# Editing a nanobody against a DUF1987 protein

The target is a DUF1987 domain-containing protein from Bacteroidota.

Target sequence: MSRFHLASTDKTPEVLFDTEKGMLRIEGCSIHENAEGFFRPLIEQAEAYAKQPARITTVWIGLSYFNSSSSKYLLDLLKVMDEIHLSGAGQVEMEWHHASDDLDMEEAGADYRSLLEMPVRLVGDAKA

Starting nanobody, numbered sequentially along its chain: EVQLVESGGGLVQAGGSLGLSCSASGLKYPSILMGWYRQAPGKQREFVARITMQLLTEYADTVKGRFTISRDNAKNTVYLQMNSLKPEDTAVYYCSSEYPIDDDYWGQGTLVTVSS

Modelled complex:
């Protein structure tokens, strides 16, 4: 109820959405051909959350890769979170984490940052 | 293994100040949220303060204006500066960390005693 979790698959990322703490985490890879089917329920949950959001919401994105169909629905999801910030209903921040040597994913994060009003921090993570 | 170690607890007179710190080790990823909770004898653990990676803060009403949480992401360390301490602040203080791919982590706790 306050915590929604999807385990990752070969083609879809892990998702954790904790509405009590105000945390949305997406980690892994998003390459499933039916991106709408994966993202639509998340977008609907985010829309419901936006009606009474936590005071501070943290969005963590750690994708190693995502296909073009995923990119649209990811933007739709992030725009829901951005509206929480824009409306003043709560403060929202986003962390975009990528492998430090993955310049394509860094650029993708920068592209999303340019489309959003909420603060976005791009972070290159060292590999273990 | 991820480990959180609190320090800085002790005995202090009412009206005094005390600084707590908590160092995290064994992290593969940065903590999303770090925070402080406390538990007084015979009571449930209660929220005190939390801080995000981009340094947004939230405080329990009972400590707002007296306590300041901060973090140093480079050192994986969270701090709690406690001013204007009251006897009711007496508790074991626990730090916490939300890790992006694992369960929450908790430290062992550090005792703060505020005498009248």
């Amino acid at each position: 109820m306050s915590r929604f979790h999807l385990a990752s698959t070969d083609k879809t990322p892990e998702v954790l959405f904790d509405t009590e703490k105000g945390m949305l985490r997406i980690e892994g890879c998003s390459i499933h051909e039916n991106a709408e089917g994966f993202f639509r329920p998340l977008i609907e949950q985010a829309e419901a959350y936006a009606k009474q959001p936590a005071r501070i919401t943290t969005v963590w994105i750690g994708l190693s890769y995502f296909n073009s169909s995923s990119s649209k629905y990811l933007l739709d999801l992030l725009k829901v979170m951005d509206e929480i910030h824009l409306s003043g209903a709560g403060q929202v921040e986003m962390e975009w984490h990528h492998a430090s040597d993955d310049l394509d994913m860094e650029e993708a994060g920068a592209d999303y940052r340019s489309l959003l009003e909420m603060p976005v921090r791009l972070v290159g993570d060292a590999k273990a | 293994e991820v480990q959180l170690v609190e320090s800085g607890g002790g005995l202090v007179q009412a009206g005094g100040s005390l600084g707590l710190s908590c160092s995290a080790s064994g992290l593969k990823y940065p903590s999303i949220l770090m925070g402080w909770y406390r538990q007084a004898p015979g009571k449930q653990r209660e929220f005190v303060a939390r801080i995000t990676m981009q340094l947004l803060t939230e405080y329990a009403d009972t400590v707002k204006g007296r306590f300041t949480i901060s973090r140093d992401n480079a050192k994986n360390t969270v701090y709690l500066q406690m001013n204007s301490l009251k006897p009711e602040d007496t508790a074991v203080y626990y730090c916490s960390s939300e890790y992006p791919i694992d369960d929450d982590y908790w430290g062992q706790g550090t005792l703060v005693t505020v005498s009248s």

Nothing here is measured; every structure and every effect on binding is a computed prediction.

1. Is editing the binder's glutamine 54 to lysine favourable for binding? It is predicted to be strongly unfavourable, so the starting design remains the baseline. Gln54, in CDR2, hydrogen-bonds to target Glu93, Glu95 and the backbone of Met94, and rests against Arg121. With lysine, no reliable complex emerges. A positive charge might seem suited to two glutamates, but it probably cannot replace an amide that both donates and accepts hydrogen bonds.

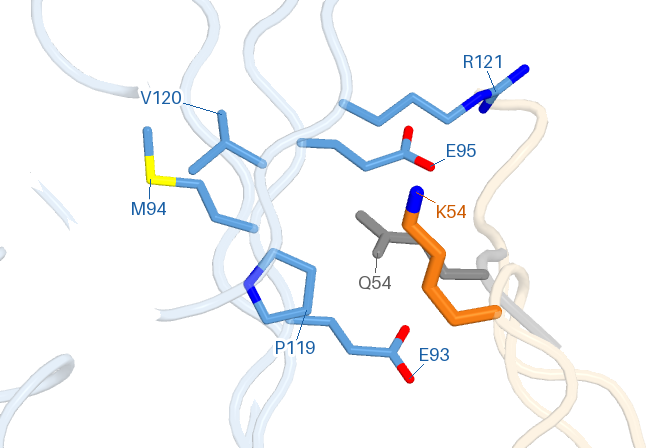
Glutamine 54 to lysine, with the old side chain gray, the new one orange, and target residues including Glu93, Met94 and Glu95 blue. Only one of the repeated predictions is pictured each time, with dashes for its possible hydrogen bonds; the text follows the consensus of the predictions, so the two can differ.

2. Does binding rise after editing glutamate 98 to aspartate and isoleucine 101 to asparagine? Yes, predicted binding rises, and both CDR3 edits enter the baseline. Position 98 trades a salt bridge with target Lys21 for packing against Met23. Position 101 goes from grazing target Arg25 and Glu27 to grazing Arg3 and His5. Binder Ile32, Leu33 and Gln54 gain packing, which may outweigh Pro100's lost hydrogen bond to target Arg25. Neither edit can be credited alone.

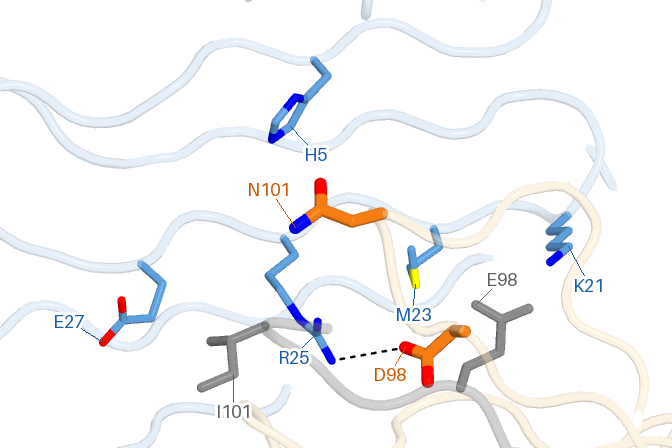
Glutamate 98 to aspartate and isoleucine 101 to asparagine, with target His5, Lys21, Met23 and Arg25.

3. Does threonine 52 to asparagine improve recognition of the target? No, modelled recognition is about the same, and the baseline stands. Thr52, in CDR2, touches and hydrogen-bonds to target Glu93, whereas asparagine bonds to target Thr58. One polar contact apparently compensates for the other.

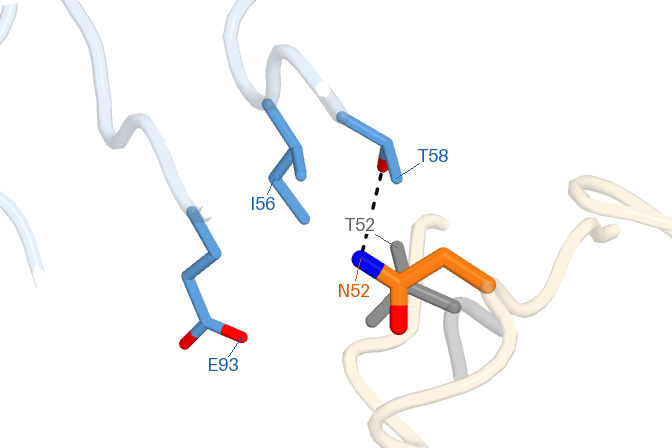
Threonine 52 to asparagine, with target Ile56, Thr58 and Glu93.

4. Would a candidate with methionine 53 to aspartate and leucine 56 to tyrosine bind better or worse than the baseline? Far worse, by prediction, and neither edit is kept. Binder Met53 lies against target Trp60 and Glu95, and binder Leu56 against target Ile56, Gln91 and Glu93. The candidate has no dependable placement. Glu95 may repel the aspartate, or the tyrosine ring may be too bulky.

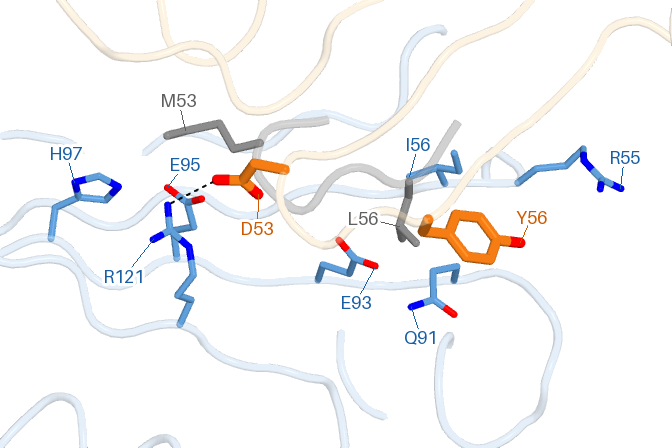
Methionine 53 to aspartate and leucine 56 to tyrosine, with target Ile56, Gln91, Glu93 and Glu95.

5. What is the expected effect of proline 100 to glycine? It is expected to enhance binding, and it joins the baseline. The proline only brushes target Arg3 and Arg25, and the glycine only brushes Leu16, Met23 and Arg25. Elsewhere, binder Tyr29, Thr52 and Asp102 gain packing with target Trp60, Thr58 and His5, respectively, while binder Ile32 and Gln54 lose some contacts. Removing the rigid ring plausibly lets CDR3 settle more comfortably.

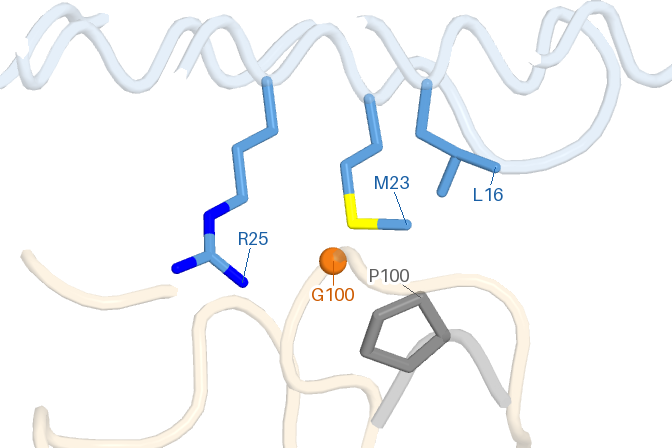
Proline 100 to glycine, with the old binder overlaid on the new pose beside target Leu16, Met23 and Arg25.

6. Is glutamate 58 to aspartate favourable or unfavourable? The prediction is favourable, and the edit is carried forward. This CDR2 position keeps its salt bridge with target Arg55 and now also packs against Arg55 and Ile56. Binder Arg50 gains contact with target Lys21 and Ile56, and binder Gln54 recovers its hydrogen bond to target Glu95. The shorter acid may allow a snugger fit with the same charge.

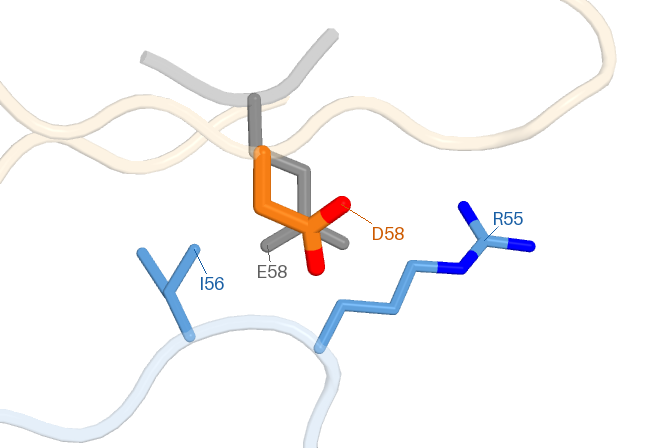
Glutamate 58 to aspartate, with target Arg55 and Ile56.

7. Does binding rise after editing arginine 50 to glutamate? No, computed binding falls sharply, and arginine stays. Arg50, in CDR2, lies along target Lys21 and Ile56. Glutamate might be expected to pair with that lysine, yet it makes no lasting contact, and binder Leu33, Gln54 and Asp58 each lose some packing. Arginine's reach seems more useful here than an opposite charge.

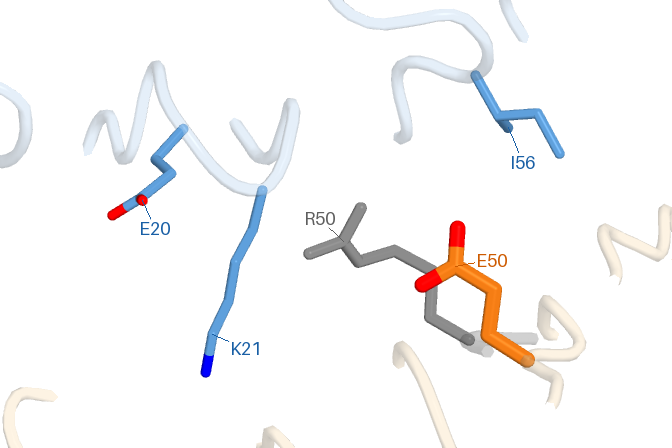
Arginine 50 to glutamate, with target Glu20, Lys21 and Ile56.

8. Do leucine 56 to phenylalanine and asparagine 101 to serine improve recognition? No, predicted recognition worsens greatly, and both are dropped. Binder Leu56 sits against target Ile56 and Gln91, whereas phenylalanine meets Glu93 and Pro119. Serine preserves position 101's backbone hydrogen bond to target Arg3. The relocated side chain makes phenylalanine the likelier cause, though the paired edits leave this unproven.

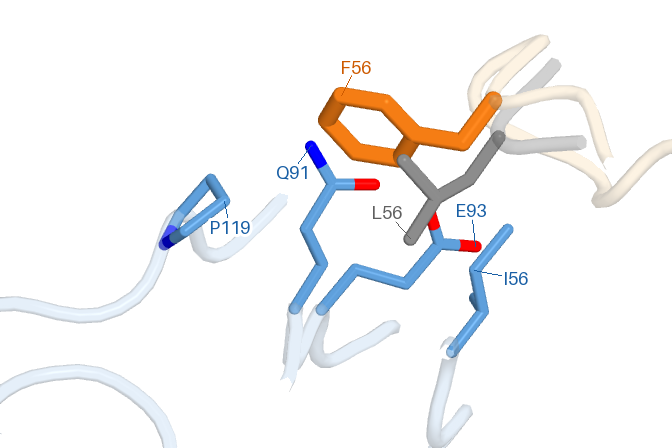
Leucine 56 to phenylalanine, with target Ile56, Gln91, Glu93 and Pro119.

9. Would a candidate combining arginine 50 to valine, glutamine 54 to asparagine and aspartate 102 to tyrosine bind better or worse? It is modelled as much worse, leaving the baseline unchanged. The original residues engage target Lys21 and Ile56, the Glu93 to Glu95 strand, and His5, respectively. The candidate finds no convincing bound arrangement. The shorter CDR2 side chains may fail to reach their partners, but no edit can be singled out.

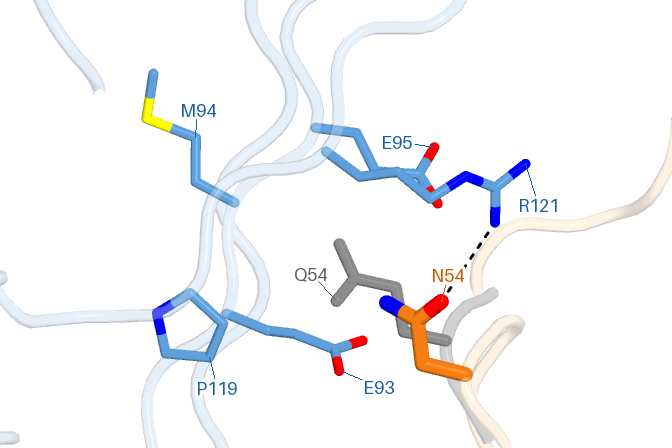
Glutamine 54 to asparagine, with target Glu93, Met94, Glu95 and Arg121.

10. What effect should asparagine 101 to glutamine have? It is expected to diminish binding, so asparagine is retained. Both residues hydrogen-bond to target Arg3 through their backbone. Binder Thr52 loses its packing against target Thr58, while binder Ile32 gains contact there. These small exchanges do not clearly explain the decline.

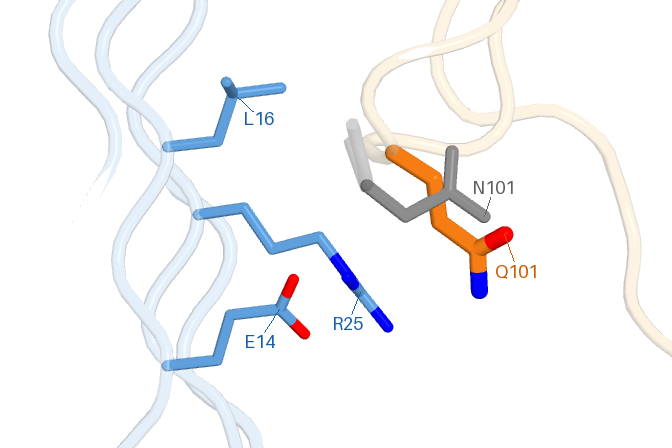
Asparagine 101 to glutamine, with target Glu14, Leu16 and Arg25.

11. Are isoleucine 32 to asparagine, arginine 50 to phenylalanine and tyrosine 99 to glutamate favourable together? They are predicted to be highly unfavourable, and none is adopted. Ile32, in CDR1, covers target Met23, Arg25 and Trp60. Binder Arg50 meets target Lys21 and Ile56, while binder Tyr99 hardly reaches target Arg25. The candidate cannot be placed reliably. A polar amide facing the greasy methionine and tryptophan is one possible cause.

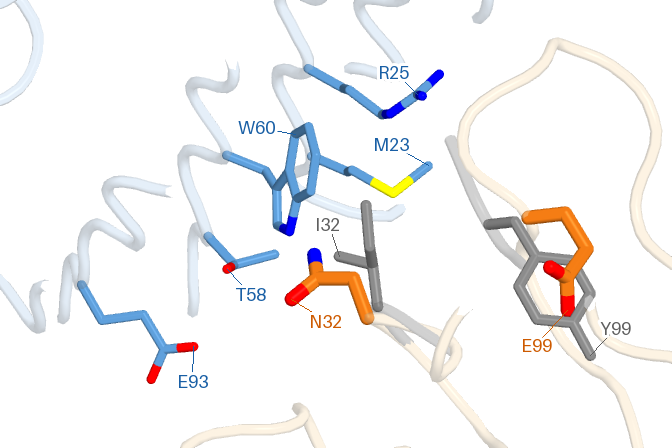
Isoleucine 32 to asparagine and tyrosine 99 to glutamate, overlaid on the earlier pose beside target Met23, Arg25 and Trp60.

12. Does binding rise after editing serine 31 to proline, leucine 55 to glycine and tyrosine 99 to leucine? Yes, predicted binding rises, and all three enter the baseline. Position 31 has no stable target contact before or after, position 55 begins to skim target Glu93, and position 99 still only skims Arg25. Binder Leu56 adds packing against target Val92. Direct contacts explain little, so the benefit may come from loop shape.

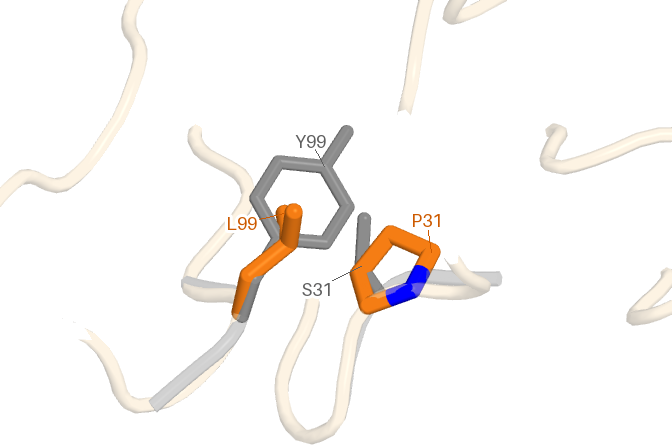
Tyrosine 99 to leucine and serine 31 to proline, with no target residue near enough to draw.

13. Do leucine 33 to methionine, methionine 53 to phenylalanine and threonine 57 to histidine improve recognition? No, modelled recognition is far poorer, and the baseline holds. Position 33 exchanges packing against target Lys21, Met23 and Thr58 for faint contact with Ile56 and Thr58. Position 53 moves from target Glu95 to Arg121, and position 57 gains a backbone hydrogen bond to target Gln91. The binder shifts, taking its Ile32 off target Met23, Arg25 and Trp60, a loss the new contacts apparently cannot repay.

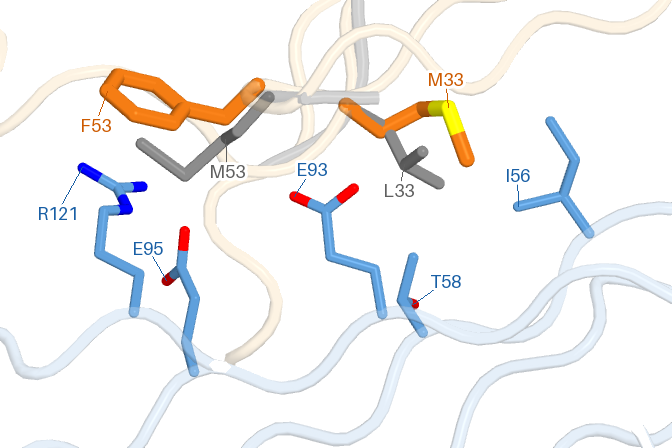
Methionine 53 to phenylalanine and leucine 33 to methionine, with the old binder overlaid on the new pose beside target Thr58, Glu95 and Arg121.

14. Would a candidate with glycine 100 to alanine bind the target better or worse than the baseline? Much worse, the prediction says, so glycine stays. In the baseline, Gly100 now makes a backbone hydrogen bond to target Arg25. Alanine holds no steady contact, and binder Asp98 loses a salt bridge with target Arg3. Since glycine outperforms both proline and alanine, the loop may need a backbone conformation that side chains hinder.

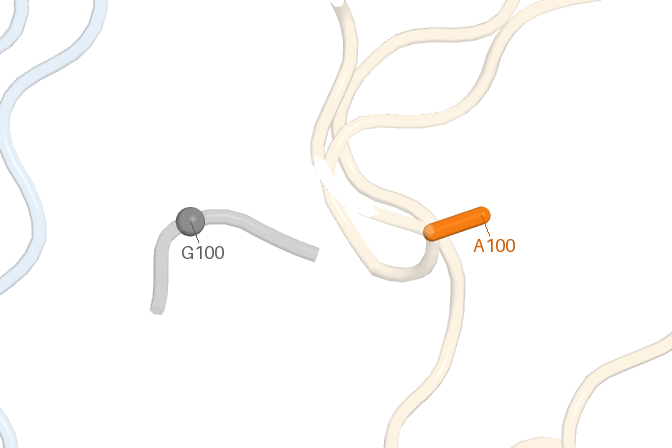
Glycine 100 to alanine, with the old binder overlaid on the new pose and no target residue near enough to draw.

15. What is the expected effect of leucine 33 to lysine? It is expected to diminish binding severely and is not kept. Leu33, in CDR1, nestles against target Lys21, Met23 and Thr58, and lysine yields no trustworthy complex. Burying a positive charge beside a methionine and another lysine is probably costly.

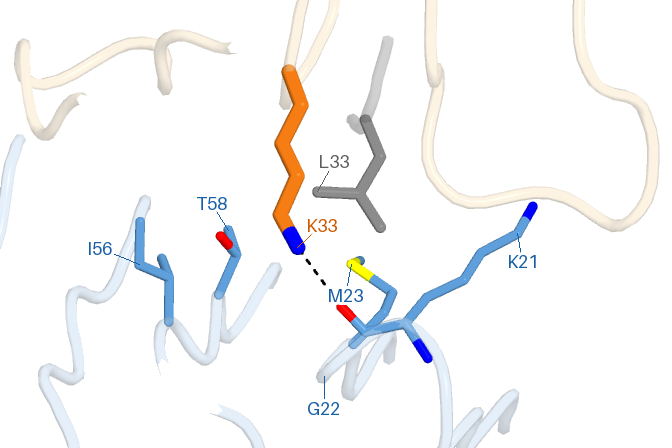
Leucine 33 to lysine, with target Lys21, Met23 and Thr58.

The best design overall is candidate 12, predicted to bind far better than the start and with a confidently modelled interface. It carries Pro31, Gly55, Asp58, Asp98, Leu99, Gly100 and Asn101.

Final sequence: EVQLVESGGGLVQAGGSLGLSCSASGLKYPPILMGWYRQAPGKQREFVARITMQGLTDYADTVKGRFTISRDNAKNTVYLQMNSLKPEDTAVYYCSSDLGNDDDYWGQGTLVTVSS

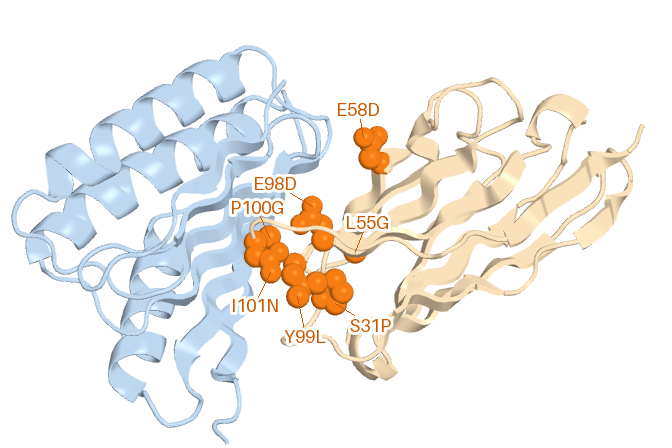
The final complex, with the target pale blue, the binder pale orange, and side chains that differ from the start as orange spheres.

Against this target, the predictions favour aliphatic side chains at binder positions 32 and 33, covering the strand surface around target Met23, Thr58 and Trp60. In CDR2, they favour Arg50 reaching target Lys21 and Ile56, a small polar residue at 52, and Gln54 hydrogen-bonding along target Glu93 to Glu95. Binder Met53 and Leu56 supply nonaromatic packing, and a short acid at 58 pairs with target Arg55. In CDR3, the favoured design sets Asp98 and Asp104 against target Lys21, while binder Gly100 and Asn101 offer backbone hydrogen bonds to target Arg25 and Arg3.

The predictions disfavour lysine at binder position 33 or 54, glutamate at 50, alanine or proline at 100, and glutamine at 101. Aromatic rings at 50, 53 and 56 also look risky, though they appear only alongside other edits. Close fit and loop shape seem to count for more than simply adding opposite charges.